A phenylalanine on a helix, beside the open edge of a β-sheet, marked the site on the target, an acyl-CoA thioester hydrolase from Actinomycetes. An 80-residue minibinder laid its first helix against this ring, paired its third strand with the sheet edge, and rested its second helix nearby. All structures and binding outcomes described here came from computation, not from experiment.

Target sequence: MTHFLHRVRYHEVDKQGYLFNGRYFEIADVAMTEYFRDLGWNYDELNRLGADPSVVHIEADFASPAQFDDELDVTTECTRVGTSSFSLRTEIRNQLNLVATLQIVYVNVEAQLGESLPLPELVAAKMRSSVTLQEVGSNG

Starting binder sequence: QEEAEESRERRELIIRIISLLVEEAFELGAAESRSFVFILPNGRRYDITILVRPGDGQHVTVHIFNPDLSDDDVAEALRR

Folding the sequences together gives this model.
Amino acid sequence: MTHFLHRVRYHEVDKQGYLFNGRYFEIADVAMTEYFRDLGWNYDELNRLGADPSVVHIEADFASPAQFDDELDVTTECTRVGTSSFSLRTEIRNQLNLVATLQIVYVNVEAQLGESLPLPELVAAKMRSSVTLQEVGSNG
Amino acid sequence: QEEAEESRERRELIIRIISLLVEEAFELGAAESRSFVFILPNGRRYDITILVRPGDGQHVTVHIFNPDLSDDDVAEALRR
């Protein structure tokens, strides 16, 4: 599980000091890159290995607002690893309060053609080791 | 180096578009889906559909139609 802190800045809030709802998607994009950094790759390194995730689906729940100068705890975990796809779940909290939850589905794509490309085995293996529930009841 | 920068720029542009469309959808308060079409500098077309649903908080569904993905790719990606 990846964790980082995001402090809400002036440019991110409306006139009442509330974080714009669209900003959570930008925070989740940072969370994706931080997740892979925790696995050992910055985004350039990830691309060189043949992983270039493209968003295909988002489900987001906004449970409570955030305000200017709040320090948000952002946590991310991988919930599914497929052949060419994966899912990340990002939770955003202000202290004990859940602010938002985002479930994002990605497909790995080939840079020139844009077609799906199997996740590189090295990347997929590290992602699977970070998923806590994938191995339950499996005997091959 | 140039390929990695282009990939990053494409990803950031798509995220920026999603952010703006979600913000607009919240301001309008509509419970209907909204669709938006982009053609990126590489010539690829993306259809983005956003639905905001009222509830205990607000729930947002975003779907990005990528023409380069087959139906099987999309189905595999959306499996739970």
């Amino acid at each position: 599980m990846t964790h980082f802190l995001h402090r809400v800045r002036y440019h991110e809030v409306d006139k009442q000091g509330y974080l714009f709802n669209g900003r959570y998607f930008e925070i989740a994009d940072v969370a994706m890159t931080e997740y892979f950094r925790d696995l050992g790759w910055n985004y350039d390194e990830l691309n060189r290995l043949g992983a270039d995730p493209s968003v295909v689906h988002i489900e987001a729940d906004f449970a409570s607002p955030a305000q200017f100068d709040d320090e948000l705890d952002v946590t991310t975990e991988c919930t599914r690893v497929g052949t060419s796809s994966f899912s990340l779940r990002t939770e955003i909290r202000n202290q004990l309060n859940l602010v938002a939850t985002l479930q994002i589905v990605y497909v790995n794509v080939e840079a020139q053609l844009g077609e799906s490309l199997p996740l590189p085995e090295l990347v997929a293996a590290k992602m699977r080791s970070s998923v806590t529930l994938q191995e339950v009841g499996s005997n091959g | 180096q140039e390929e990695a920068e282009e990939s990053r720029e494409r990803r950031e542009l798509i995220i920026r578009i999603i952010s703006l469309l979600v913000e607009e959808a919240f301001e309008l308060g509509a419970a209907e889906s909204r669709s938006f079409v982009f053609i990126l500098p590489n010539g690829r077309r993306y259809d983005i559909t956003i639905l905001v649903r009222p509830g205990d908080g607000q729930h947002v569904t975003v779907h990005i139609f990528n023409p380069d993905l087959s139906d099987d790719d999309v189905a595999e990606a959306l499996r739970r």

Each variant was compared with the parent sequence, meaning the best design up to that point. Swaps always refer to the binder.

Introduced into the starting sequence, Ser7Arg and Ile15Val produced no net change in predicted binding. On the first helix, position 7 traded a hydrogen bond to target Asp52 for packing against target Ala111. The smaller valine still reached target Glu26 and Asp29, suggesting that isoleucine's extra carbon was dispensable. Neither swap was kept.

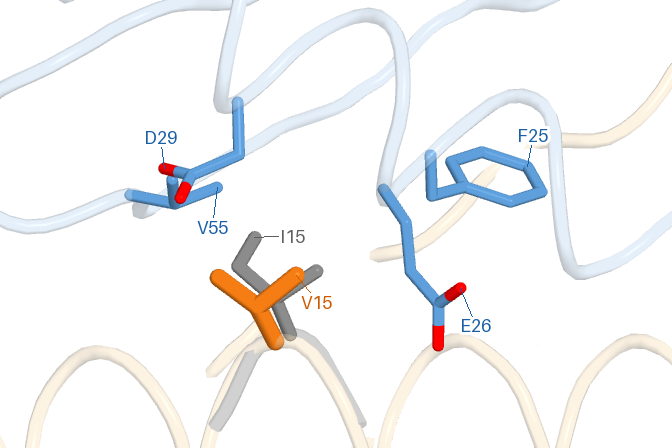
Ile15Val, with the old side chain in gray, the new one in orange, and target Phe25, Glu26, Asp29 and Val55 in blue. These views use one predicted model apiece and draw its polar contacts as dashes; the discussion ignores those that don't recur across predictions.

For Ser7Arg with Ile15Thr, the predicted outcome was no change in affinity. This time the arginine formed a salt bridge with target Asp52 and lay against target Asn47 and Ala111. Threonine, β-branched like isoleucine, preserved the packing at position 15, while binder Arg11 lost touch with target Met32. The parent sequence stood.

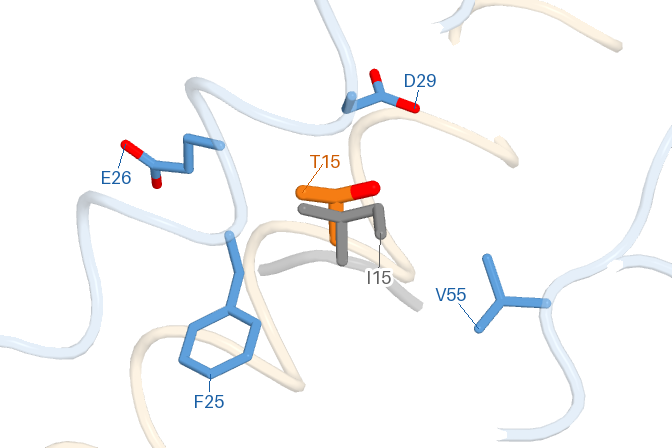
Ile15Thr beside target Phe25, Glu26, Asp29 and Val55.

The variant carrying His59Arg and Ala77Asn retained the parent's predicted affinity. On the third strand, histidine's hydrogen bonds to target Glu59, Ala60 and Asp61 gave way to a salt bridge with Asp61. On the second helix, asparagine reached farther than alanine and hydrogen-bonded to target Ser85 and Ser87. Gains and losses may have cancelled, and the pair was dropped.

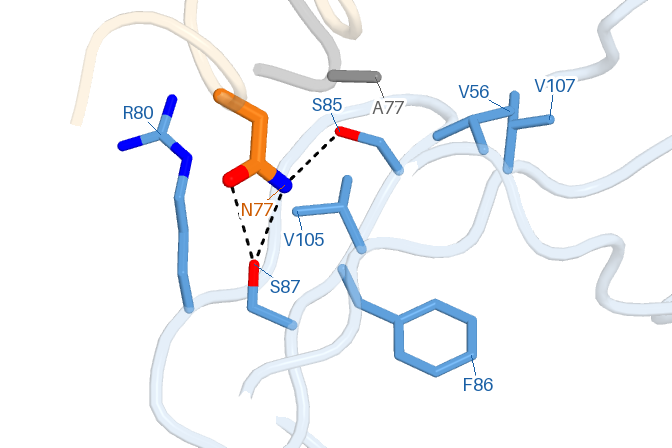
Ala77Asn among target Arg80, Ser85, Ser87 and Val105.

With Gln58Lys and His63Pro, the binder was predicted to hold the target just as firmly. Position 58 bonded to target Phe62 through its backbone, which lysine could do equally well. Proline gave up histidine's hydrogen bonds to target Val56 and His57, so these appeared inessential. The parent was unchanged.

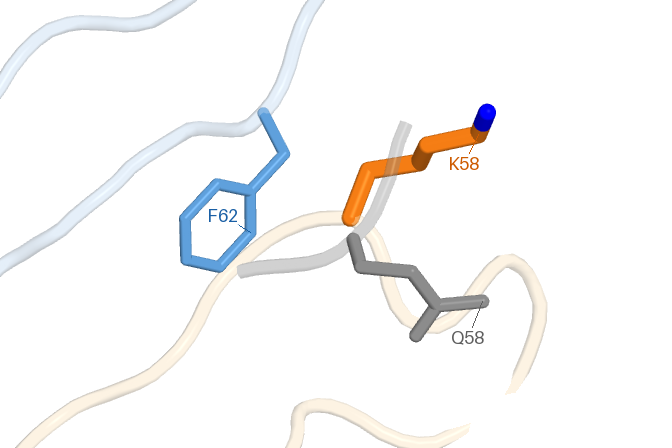
Gln58Lys next to target Phe62.

The computed binding outcome for Ser7Arg with Leu69Ile, measured against the parent in the model, was a wash. Arginine again paired with target Asp52 and added a hydrogen bond to target Asn47. In the loop after the third strand, isoleucine stayed against target Val107 and exchanged target Ser116 for Val109, apparently an even trade. Neither swap was carried forward.

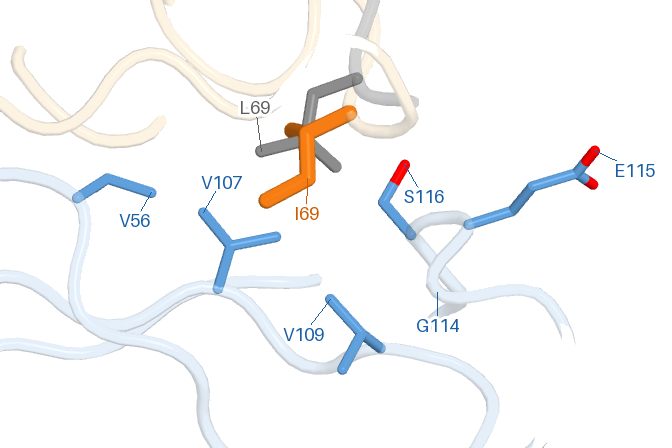
Leu69Ile near target Val107, Val109 and Ser116.

Placed in the parent sequence, Val22Glu and Leu78Lys produced a loss in predicted binding. Valine on the first helix had rested on target Phe25; glutamate hydrogen-bonded to target Asn21 but brought a charge beside that ring. On the second helix, lysine lost leucine's packing against target Val105 and only grazed target His57. Either charge could have spoiled a nonpolar contact, and both were discarded.

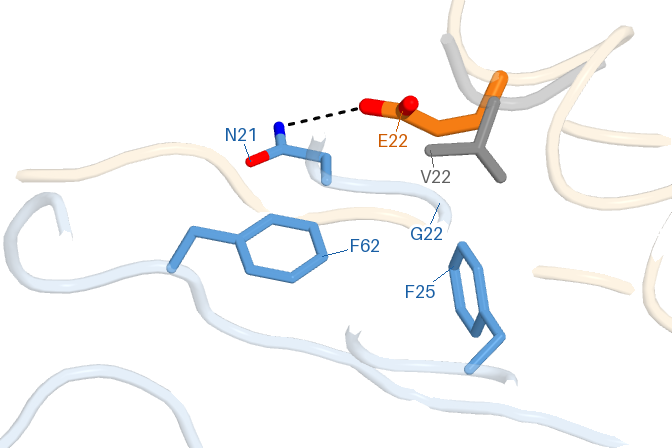
Val22Glu with target Asn21, Gly22, Phe25 and Phe62.

For Glu23Ala with Ala77Ile, the prediction was a loss of affinity. Glutamate on the first helix had lain against target Phe20 and hydrogen-bonded to the backbone of target Asn21 and Gly22, whereas alanine made no lasting contact. Isoleucine gained packing against target Val56. The missing hydrogen bonds offered a plausible cause, though added bulk at position 77 could also have contributed. The pair was rejected.

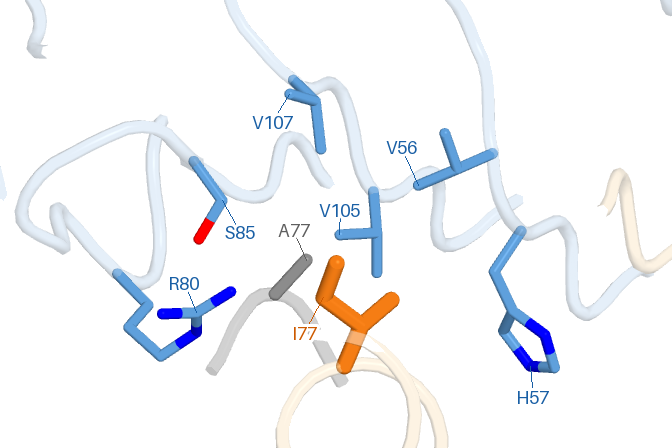
Ala77Ile facing target Val56, His57, Val105 and Val107.

Ile64Val together with Arg80Gln improved predicted affinity over the parent. Valine kept the third strand's packing against target Val55 and Val56 and its backbone pairing with Val56. Nearby, binder Val62 gained a backbone hydrogen bond to target His57, perhaps because the strand settled differently. The binder's terminal residue barely reached the target's own Arg80 in either form, but glutamine may have eased repulsion between positive charges. Neither swap could be credited alone, and this variant became the parent sequence.

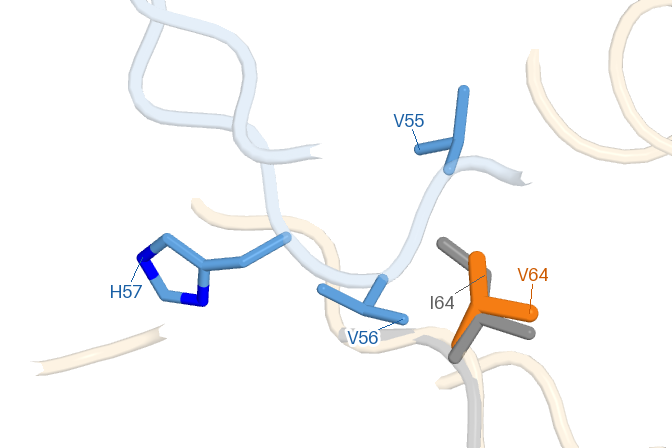
Ile64Val against target Val55, Val56 and His57.

With Val62Ile and Ala77Tyr, the modelled binder held the target less firmly. Isoleucine kept the strand pairing with target Ile58 and also reached target Phe25, but binder Ile18 lost its own contact with Ile58, which hinted at crowding. Tyrosine lay against target Val105, while the backbone hydrogen bond from position 77 to target Arg80 disappeared. Both swaps were set aside.

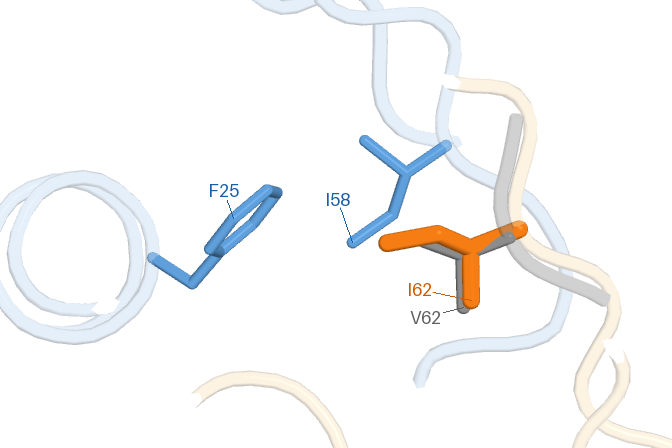
Val62Ile beside target Phe25 and Ile58.

The predicted binding outcome for Arg11Phe with Ile18Leu, relative to the parent, was a large loss. Arginine on the first helix had formed a salt bridge with target Asp29 and a hydrogen bond with target Tyr43. Phenylalanine could supply neither, and put a nonpolar ring against the aspartate. Leucine, branched differently from isoleucine, lost the packing against target Phe25 and scarcely met target Ile58. Both changes probably cost something, and neither was kept.

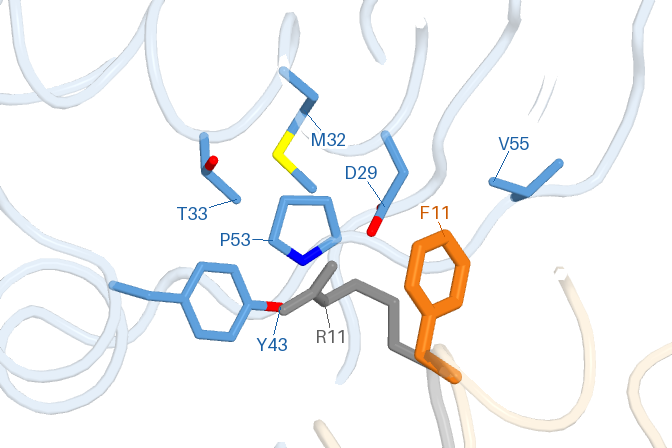
Arg11Phe among target Asp29, Met32, Tyr43 and Val55.

Introducing Ile18Tyr and Arg44Gln lowered predicted binding. Tyrosine still touched target Phe25 and Ile58, although its bulk may have disturbed binder Val62, which lost its hydrogen bond to target His57. On the second strand, the shorter glutamine gave up arginine's hydrogen bonds to the backbone of target Gln112 and Leu113. The parent remained in place.

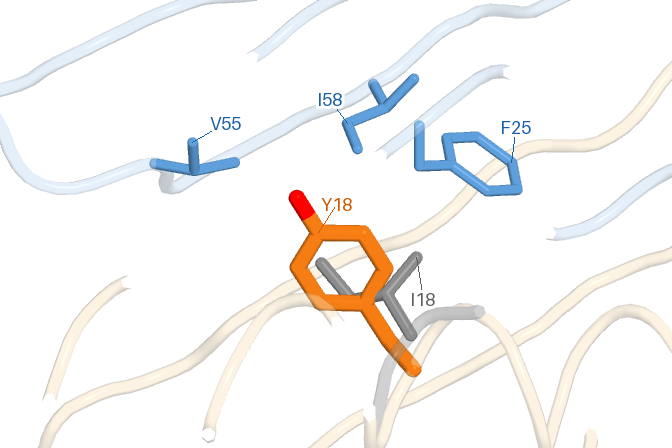
Ile18Tyr with target Phe25, Val55 and Ile58.

For Ser7Arg with Thr61Asp, the predicted result was weaker affinity. Threonine on the third strand had hydrogen-bonded to target Glu59. Aspartate bonded to target His57 instead and set a negative charge close to that glutamate. Since Ser7Arg, again paired with target Asp52, had been tolerated in other variants, repulsion at position 61 was the likelier cause. The variant was dropped.

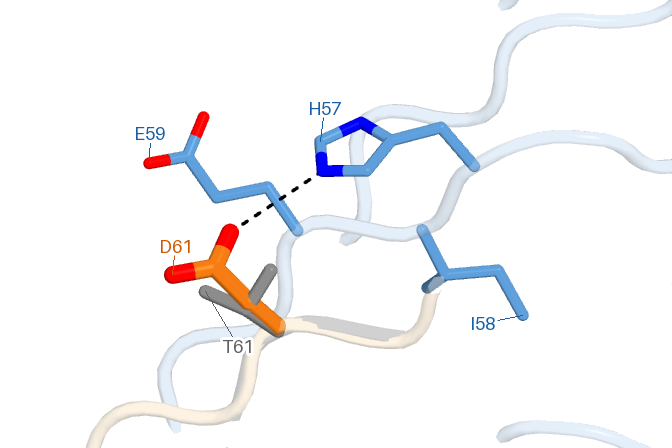
Thr61Asp opposite target His57, Ile58 and Glu59.

Glu3Met with Gln80Val left predicted affinity at the parent's level. Near the start of the first helix, methionine removed a like charge from the vicinity of target Glu110 and leaned on target Gln112. The terminal valine found no stable partner. These positions may have been too peripheral for such changes to matter, and the swaps were not adopted.

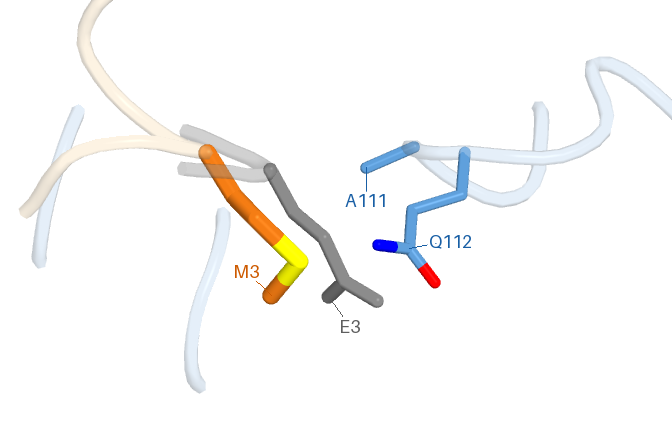
Glu3Met near target Ala111 and Gln112.

With Leu21Ala and Arg44Lys, the binder was predicted to hold the target more firmly. Position 21, on the first helix, made no persistent target contact before or after. Lysine kept the hydrogen bond to the backbone of target Leu113 but shed arginine's other contacts. Elsewhere, binder Glu3 gained a hydrogen bond to target Gln112, and binder Arg11 regained its packing against target Met32. Contacts at the swapped positions did not explain the gain. Both swaps passed into the new parent sequence.

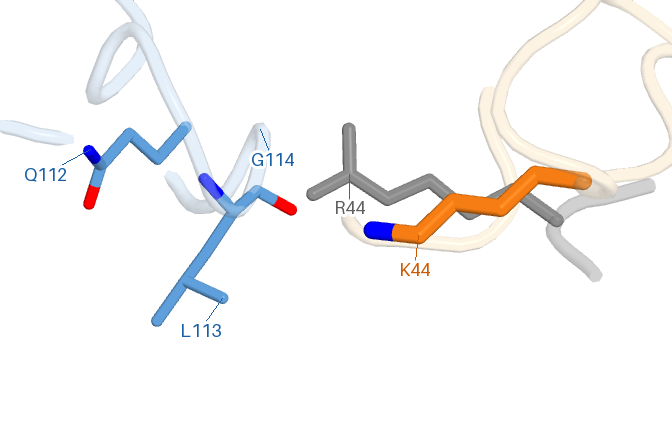
Arg44Lys alongside target Gln112, Leu113 and Gly114.

Against this parent, the computed binding outcome for Glu23Asp with Asp73Glu was a draw. The shorter aspartate preserved the contacts with target Phe20 and the backbone of Asn21 and Gly22, suggesting that a carboxylate of either length could serve. On the second helix, position 73 replaced packing against target Ser116 with a hydrogen bond to it. The parent was retained.

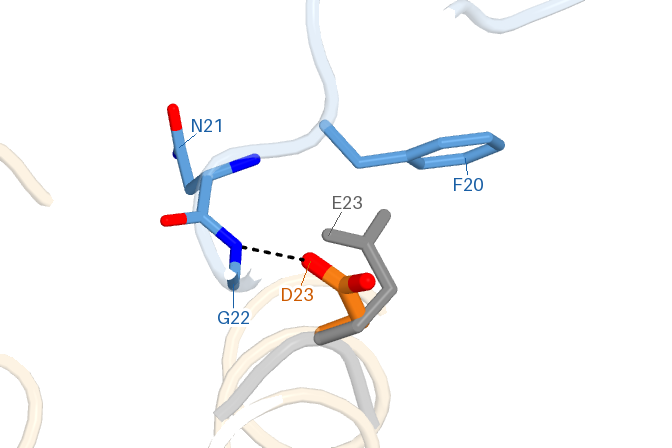
Glu23Asp beside target Phe20, Asn21 and Gly22.

Added to the parent sequence, Ser7Arg and Asp47Ala produced no net change in predicted binding. Arginine once more formed a salt bridge with target Asp52, with no evident advantage over serine's hydrogen bond. Surface ion pairs often yield little because water competes for both charges. Position 47, on the second strand, stayed out of contact with the target. Neither swap was kept.

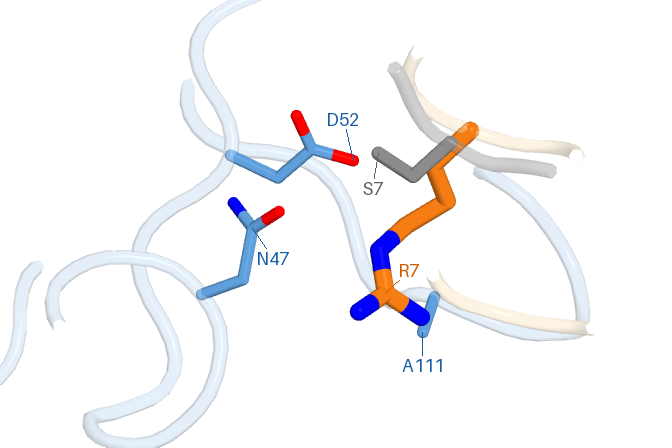
Ser7Arg with target Asn47, Asp52 and Ala111.

For Ile18Val with Val62Tyr, the predicted outcome was a large loss of affinity. The binder could not be placed reliably on the target, so its new contacts were unknown. Both original residues had packed against target Ile58, and a reasonable inference was that tyrosine did not fit this shared space, even beside a smaller residue at position 18. The pair was discarded.

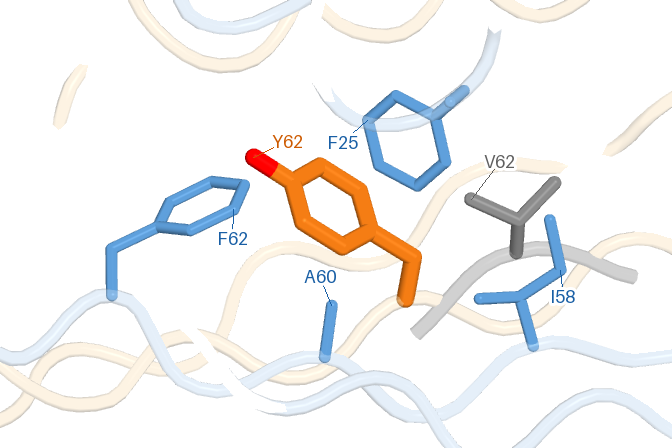
Val62Tyr, laid onto the parent's pose, with target Phe25, Ile58, Ala60 and Phe62.

The variant combining Glu23Asp and Asp68Asn matched the parent in predicted affinity. Aspartate at position 23 again reproduced glutamate's contacts. The loop asparagine stayed against target Gly114 and added a hydrogen bond to the backbone of target Leu113, while binder Ser19 lost contact with target Glu26. With no net benefit, the parent stood.

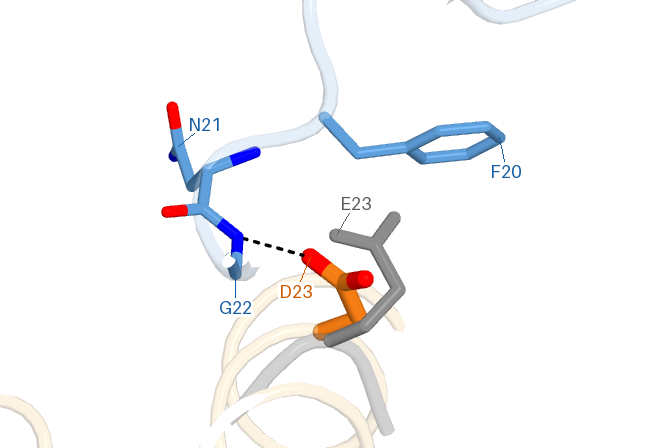
Glu23Asp near target Phe20, Asn21 and Gly22.

With Arg10Trp and His63Ile, the modelled binder held the target far less firmly. On the first helix, tryptophan leaned on target Gln112 in place of arginine's salt bridge with target Asp52, and neighboring binder Arg11 lost its packing against target Met32 and its hydrogen bond to target Tyr43. Isoleucine forfeited histidine's hydrogen bonds to target Val56 and His57. Proline had lost those same bonds without apparent harm, which pointed toward Arg10Trp, although no variant tested it alone. Both swaps were rejected.

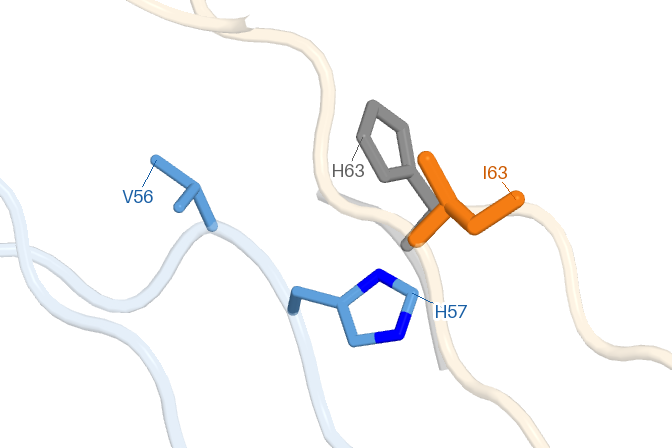
His63Ile next to target Val56 and His57.

The best design overall therefore carried Leu21Ala, Arg44Lys, Ile64Val and Arg80Gln. Its predicted binding was far better than that of the starting design, and its interface was modelled with confidence.

Final binder sequence: QEEAEESRERRELIIRIISLAVEEAFELGAAESRSFVFILPNGKRYDITILVRPGDGQHVTVHVFNPDLSDDDVAEALRQ

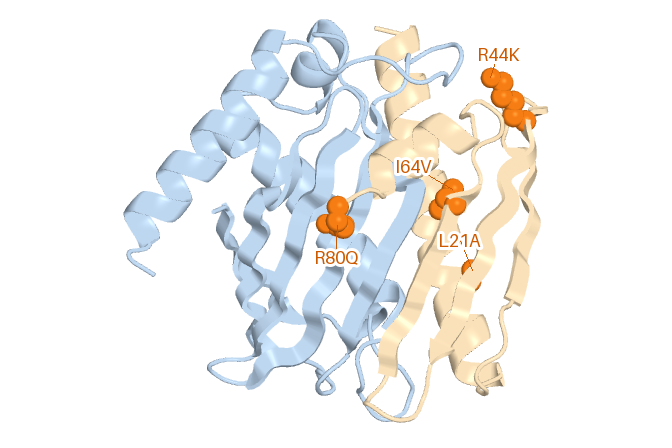
The whole final complex, with the target in pale blue, the binder in pale orange, and side chains that differ from the start as orange spheres.

For this target, the predictions favored a binder strand, residues 58 to 64, that paired backbone to backbone with target Val56, Ile58, Ala60 and Phe62. Compact valines suited binder positions 62 and 64, while binder Ile18 and Val22 covered target Phe25 and binder Leu78 rested on target His57 and Val105. Around this largely nonpolar center, they favored arginines at binder positions 10 and 11 for target Asp52 and Asp29, a carboxylate at 23 for the backbone of target Asn21 and Gly22, and a neutral hydrogen-bonding side chain at 61 opposite target Glu59. Lysine at 44 was favored in company with alanine at 21, as valine at 64 was with glutamine at 80.

Extra contacts at the rim, such as those of arginine at binder position 7, brought no predicted benefit. With the caution that every swap was made as part of a pair, the predictions argued against enlarging binder position 62, reshaping 18, putting charges at 22 or 78, and placing large nonpolar or aromatic groups at 77. They likewise disfavored an acid at 61, removal of the carboxylate at 23, and aromatic rings in place of the arginines at 10 and 11.